The starting design is a 67-residue minibinder with three helices and a short strand, set against a tail protein from Planctomycetes bacterium RBG_16_43_13. Every pose and binding outcome here comes from structure prediction, and none has been measured.

Target sequence: MAAGAWVFTYNALTKMLQAGFNFDSDTFKTALLLSTSNITTASTTYAGLSNEHANANGYTTGGIAVDLGVSGATGTKKVDVASDPVWTASGGSIVARWAVIYEVGGDVVCYCLLDSTPGDVTTTAGNTLTVATHASGVFTLA

Starting binder: SKKLEKAKAAAKKQMEDNKKWQEEQQKKAGGNTVFVPVGPNASALLDLLADGDKEDIDELNRMYAAA

Co-folded model of the target and the binder:
Amino acid sequence: MAAGAWVFTYNALTKMLQAGFNFDSDTFKTALLLSTSNITTASTTYAGLSNEHANANGYTTGGIAVDLGVSGATGTKKVDVASDPVWTASGGSIVARWAVIYEVGGDVVCYCLLDSTPGDVTTTAGNTLTVATHASGVFTLA
Amino acid sequence: SKKLEKAKAAAKKQMEDNKKWQEEQQKKAGGNTVFVPVGPNASALLDLLADGDKEDIDELNRMYAAA
């Protein structure tokens, strides 16, 4: 399976210009969304998202904390994840279409298709789902 | 527009590099690991946003989402 790249909401782009996110110090999480979610580039708040994966099967509502950080050379910066989120499915399968990075208590930053065919990704009980980040991070600013 | 065409050329190259990276990682992976490619250069998107070119942002986002 081949994930799509991270894409930004319009609101997230606006907030970058308004100092609305501090990627170094604000608290962020990665959550999993079902195929029926309302997530689009027009999404704003995490709270407004529908059809996040249920609090079951090894997934906890809200997802997993991702420690974002800013690094890179002068003139070419990136926002990266210190530790990739990993879910261990138990008691049933974790089935998801989207991953979303958001600020806790706030707004969506970006999201991606877990399988850009597209399709759902199923992780059966006893197995793990890892959302692995590219060495260049979530995105760059150059 | 010139800005959009420049951004699309950069996106196309980035998507080619991302695809090679994903293929290399998938050869190594034995588990259910989803390798998410790096997203766009934010400068390119912010330039389009500043011009009010929502349709251009949508076009660029579709390229990255399909990666």

The binder's strand pairs with the target strand at Thr130 and Ala132, while its first helix reaches the target's N-terminus. Its second helix lies against target Phe8, Leu13, Leu17 and Phe139, and its third passes target Tyr10 and Ala5. Each round mutates the template, meaning the best binder so far.

Round 1 tries Gln22Asp, which ranks worse than the starting design. Gln22, in the first helix, hydrogen bonds to the backbone of target Ala3. Aspartate is shorter and charged, so it may be unable to replace that bond, though the mutant has no reliable pose to inspect.

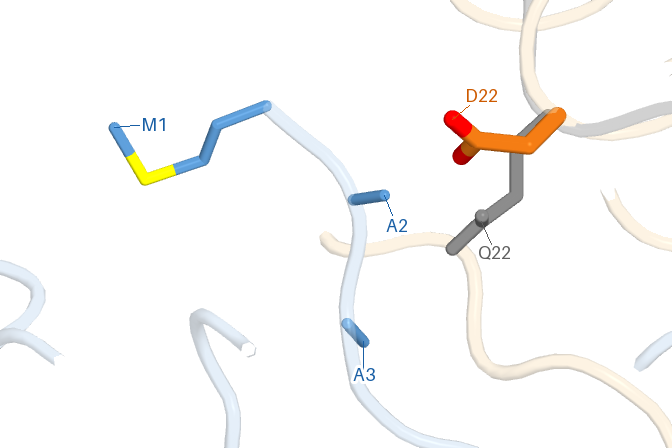
Gln22Asp near target Met1, Ala2 and Ala3, with the old side chain gray, the new one orange and target residues blue. The close-ups each come from a single predicted structure, whose polar contacts are dashed; only those that persist from model to model count as bonds in the text.

Pro37Val + Ile57Gly, in round 2, scores far below the template. Pro37 follows the binder's strand and rests on target Ala3, Gly4 and Ala5, while Ile57 in the third helix leans on target Tyr10. No convincing complex emerges. Losing proline's rigidity could be responsible, as could putting a flexible glycine in a helix.

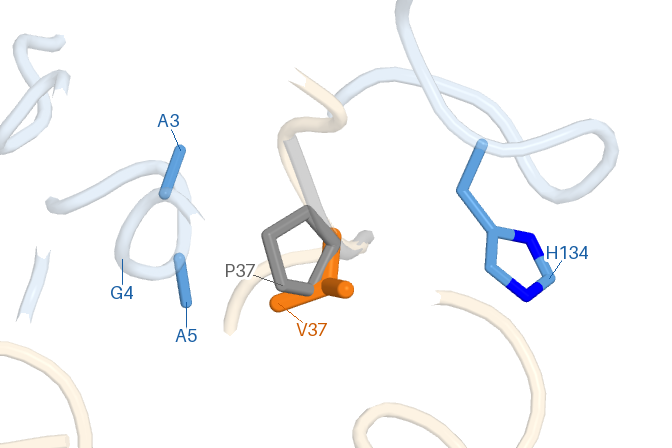
Pro37Val beside target Ala3, Gly4, Ala5 and His134.

In round 3, Val34Pro + Pro37Leu is predicted to bind more weakly. Val34 touches target Met1 and Leu114 and makes backbone hydrogen bonds to target Thr130 and Ala132. Proline has no backbone NH, so it should pair poorly there. However, position 37 also changes and the pose is uncertain, so the cause stays open.

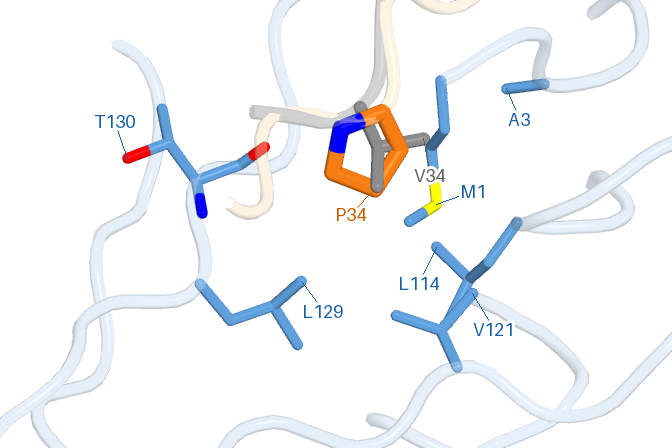
Val34Pro among target Met1, Ala3, Leu114, Val121, Leu129 and Thr130.

Round 4 brings Leu49Tyr, which is expected to enhance affinity. In the second helix, leucine contacted only target Leu13. Tyrosine lies against target Tyr10, Leu13 and Thr14, and hydrogen bonds to Thr14 and the Tyr10 backbone. Binder Ile57 now reaches target Leu13 too. A broad ring with a polar tip seems to suit this partly polar helix face, and Tyr49 joins the template.

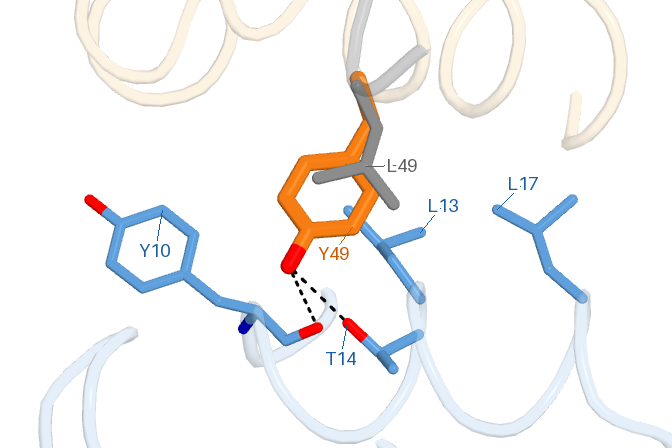
Leu49Tyr against target Tyr10, Leu13, Thr14 and Leu17.

Val34Leu + Tyr49His ranks worse in round 5. Leu34 keeps the strand pairing and extends to target Val121 and Leu129. His49 keeps tyrosine's hydrogen bonds but no longer packs against target Thr14, and binder Leu45 loses target Phe8. The smaller ring may cover the helix less well, or leucine may crowd the strand. Either way, extra contacts do not guarantee a gain.

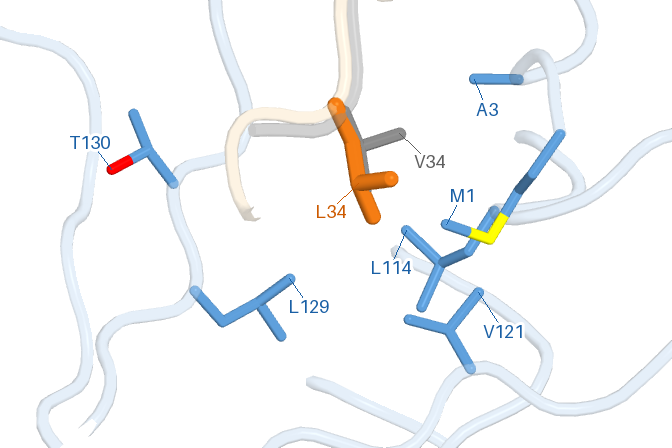
Val34Leu among target Met1, Ala3, Leu114, Val121, Leu129 and Thr130.

Round 6 tests Pro37Trp alone, and predicted binding is far weaker. Proline fitted against target Ala3, Gly4 and Ala5, whereas tryptophan yields no dependable pose. This loss belongs to position 37 itself, and suggests that the loop needs proline's compact shape, its backbone constraint or both.

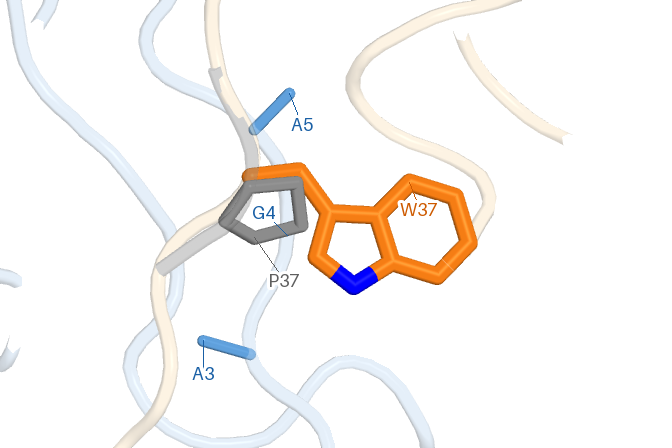
Pro37Trp next to target Ala3, Gly4 and Ala5.

With Thr33Val in round 7, the ranking hardly moves. Both side chains are beta-branched and sit on target Thr130, so the hydroxyl appears dispensable. Binder Gln26 loses its hydrogen bond to target Met1 without evident cost. The template keeps threonine.

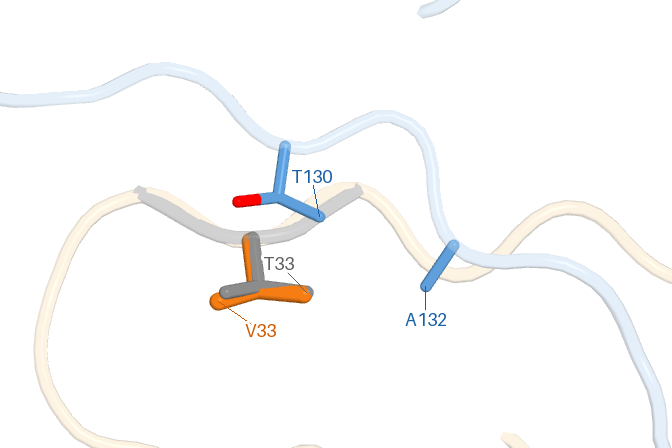
Thr33Val beside target Thr130 and Ala132.

Phe35Asn + Ala65Trp, round 8, is expected to reduce affinity. Phe35 covered target Ala132, which asparagine only grazes. In the third helix, Ala65 had little contact, and tryptophan now reaches target Val7, Trp98 and Tyr111. Meanwhile binder Thr33 loses target Thr130, and binder Asn61 loses target Thr41. The polar strand residue or the bulky tryptophan could each be at fault.

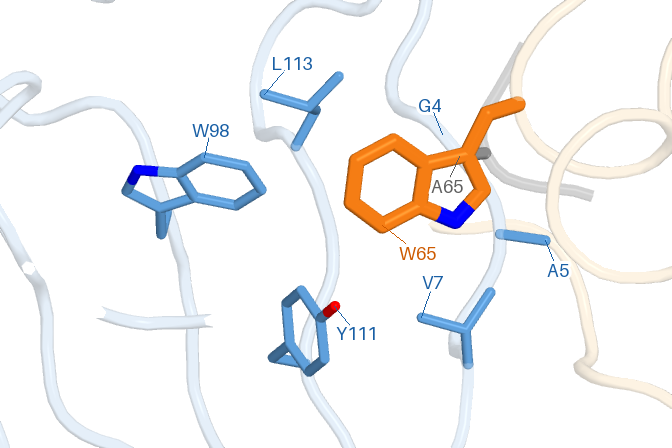
Ala65Trp with target Gly4, Ala5, Val7, Trp98, Tyr111 and Leu113.

Round 9 combines Pro37Thr + Tyr64Ala and ranks far worse. Both original residues meet target Ala5, with Tyr64 in the third helix adding a backbone hydrogen bond. The mutant cannot be placed with confidence. The result fits the earlier losses of Pro37, so it says little about Tyr64 alone.

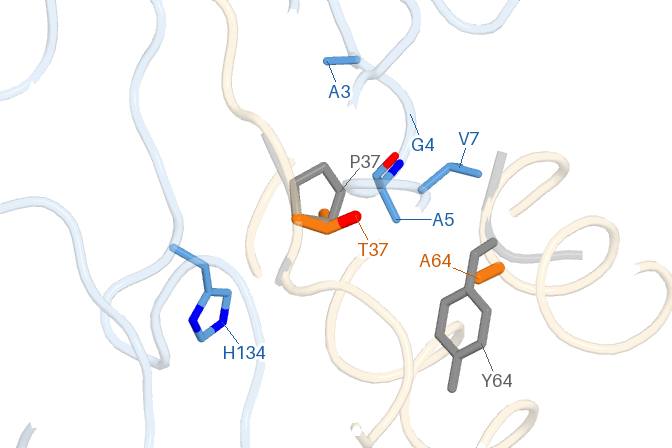
Pro37Thr + Tyr64Ala around target Ala3, Gly4, Ala5, Val7 and His134.

In round 10, Val38Leu + Ala67Gln scores above the template. Loop residue Val38 touched target His134, Ser136 and Phe139, and the longer leucine adds Gly137 and Thr140. The binder's last residue only skims the target as either alanine or glutamine. Binder Asp58 gains packing on target Tyr10, while binder Asn61 leaves target Thr41. Leucine's reach is the likelier explanation, but neither mutation is tested alone. Both carry forward.

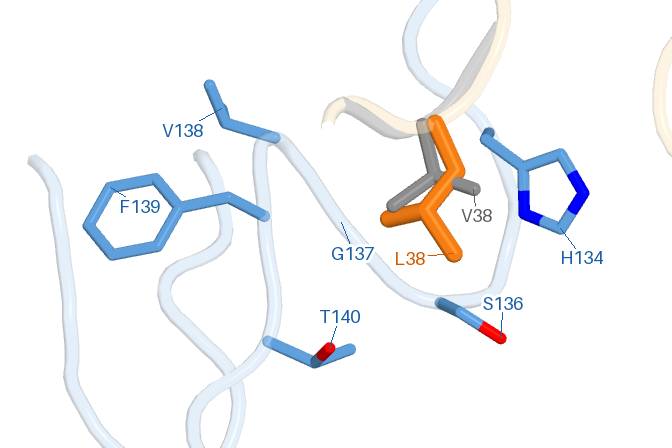
Val38Leu along target His134, Ser136, Gly137, Val138, Phe139 and Thr140.

Ala42Met + Asn61Gln, in round 11, is predicted to bind far more tightly. Ala42, in the second helix, touched target Phe139 and made a backbone hydrogen bond to Thr140. Methionine keeps both and extends to target Phe8, Leu13, Met16 and Leu141, apparently filling a hydrophobic pocket that alanine left vacant. Gln61 retains asparagine's contact with target Val7 and adds a hydrogen bond to the Phe8 backbone.

Elsewhere, binder Thr33 and Phe35 gain backbone bonds to target Met1, although binder Leu38 loses target Gly137 and Phe139. Both mutations plausibly contribute, and both enter the template.

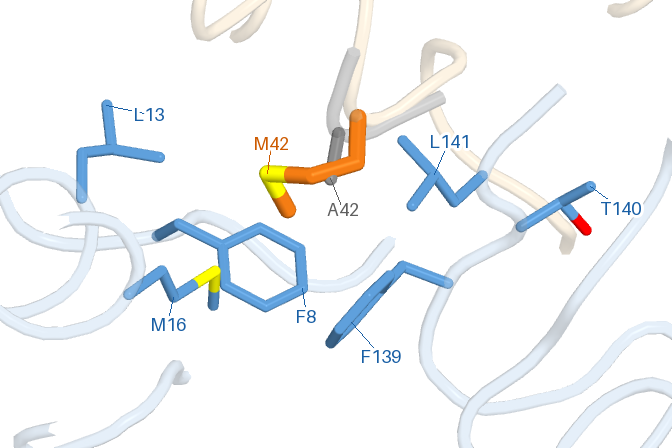
Ala42Met among target Phe8, Leu13, Met16, Phe139, Thr140 and Leu141.

Round 12, Ser43Ala + Ala66Asn, scores level with the template. Alanine gives up serine's hydrogen bond to the backbone of target Ala142, and binder Met42 loses target Met16. Position 66 just brushes target Ser116 before and after. The serine bond, at the target's very end, may be too exposed to matter much. Neither mutation is kept.

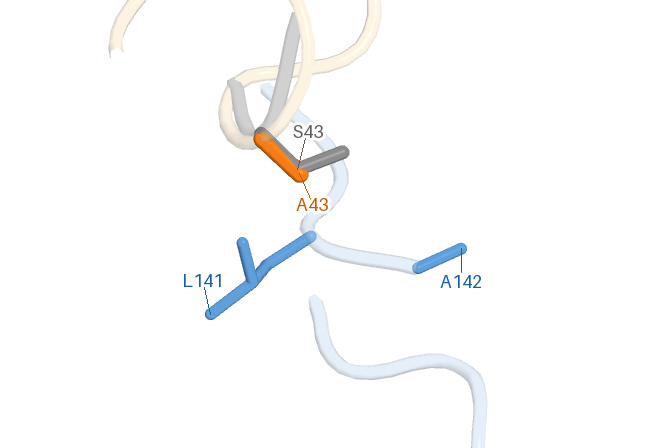
Ser43Ala near target Leu141 and Ala142.

Thr33Val + Phe35Leu leaves predicted affinity about unchanged in round 13. Val33 makes the same contacts as threonine. Leu35 loses the ring's packing on target Ala132 but keeps the backbone bonds to target Met1 and Ala3, and binder Val36 picks up Ala132. The strand's backbone seems to matter more here than the aromatic ring. The template stands.

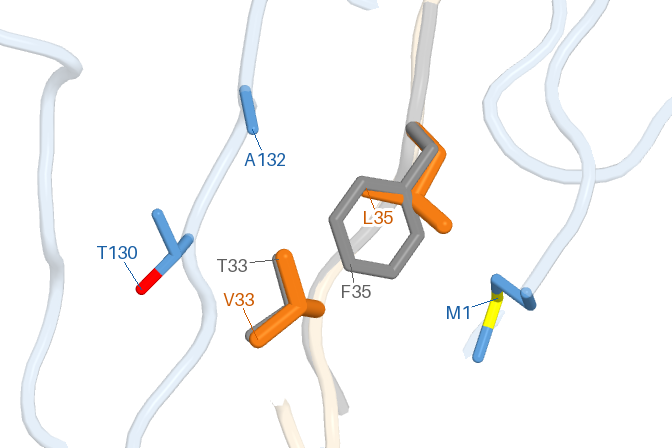
Phe35Leu + Thr33Val with target Met1, Thr130 and Ala132.

Round 14 pairs Thr33Val + Ser43Ala and ranks about the same as the template, which is retained. Val33 still rests on target Thr130, and Ala43 again lacks the bond to target Ala142. Binder Asn32 gains a backbone bond to target Thr128, while binder Met42 loses target Leu141. Neither hydroxyl looks essential.

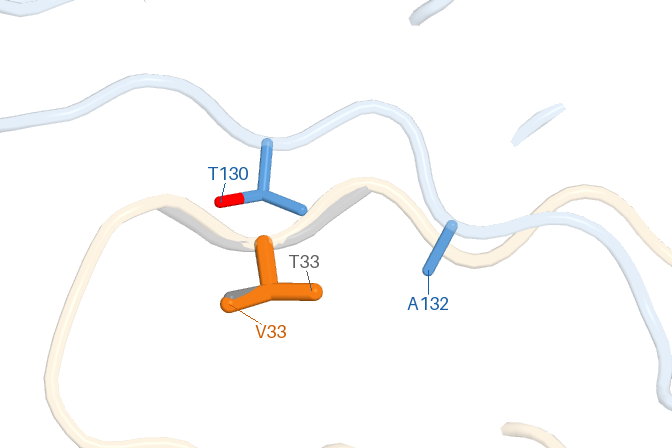
Thr33Val by target Thr130 and Ala132.

For Leu38Pro + Lys54Asp in round 15, the prediction is weaker binding. Pro38 keeps target His134 but loses Ser136, and Asp54 touches target Tyr10 as lysine did. The binder's loop gains backbone bonds to target Trp6 and Val138, but its strand loses those to target Met1. Proline may be reshaping the loop at the strand's expense, though the charge reversal in the third helix could also count.

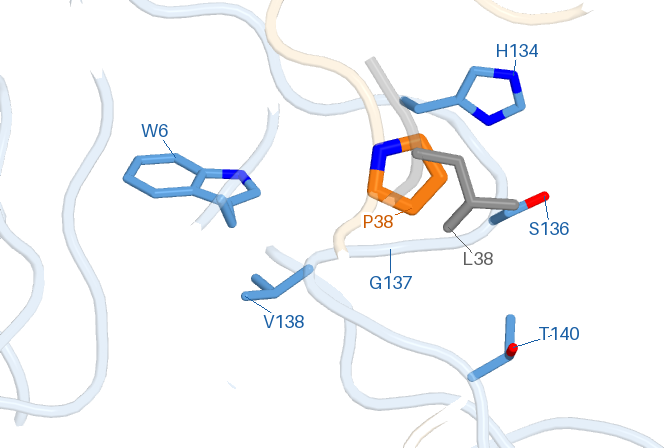
Leu38Pro near target Trp6, His134, Ser136, Gly137, Val138 and Thr140.

Round 16 makes Gln26Val + Leu46Val, which scores far below the template. In the first helix, Val26 still touches target Met1 but cannot make glutamine's hydrogen bond to its backbone. In the second, Val46 keeps target Leu17 and loses Leu13. Shorter reach and valine's modest helix preference could hurt at either site.

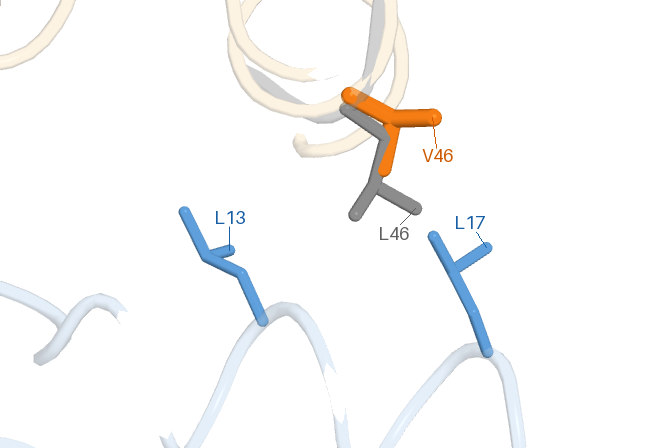
Leu46Val facing target Leu13 and Leu17.

The best design overall is the round 11 template, Val38Leu + Ala42Met + Leu49Tyr + Asn61Gln + Ala67Gln. It ranks far better than the start and has a confidently predicted interface.

Final binder: SKKLEKAKAAAKKQMEDNKKWQEEQQKKAGGNTVFVPLGPNMSALLDLYADGDKEDIDELQRMYAAQ

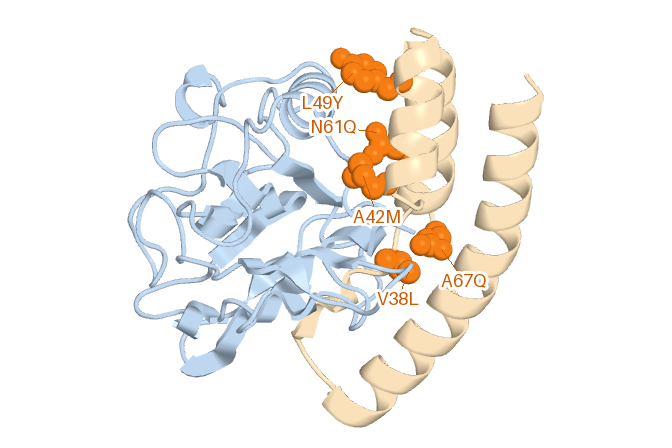
The final complex, with the target pale blue, the binder pale orange and side chains that differ from the start as orange spheres.

For this target, the predictions favor a binder strand at positions 33 to 36 that pairs with both the Thr130 strand and the N-terminus of the target, followed by Pro37 and leucine at 38. They favor long hydrophobic side chains on the second helix, with Met42 between target Phe8, Met16 and Phe139, and Leu46 over target Leu13 and Leu17. Binder position 49 suits a hydrogen-bonding aromatic such as tyrosine, and glutamines at 22, 26 and 61 have the reach to bond to the target backbone. Positions 33, 43 and 66 tolerate the small changes tried, and 35 accepts leucine.

The clearest things to avoid are replacing Pro37 and putting aspartate at 22. On the weaker evidence of paired mutations, the predictions also argue against proline at 34 or 38, asparagine at 35, tryptophan at 65, and shortening 26 or 46 to valine.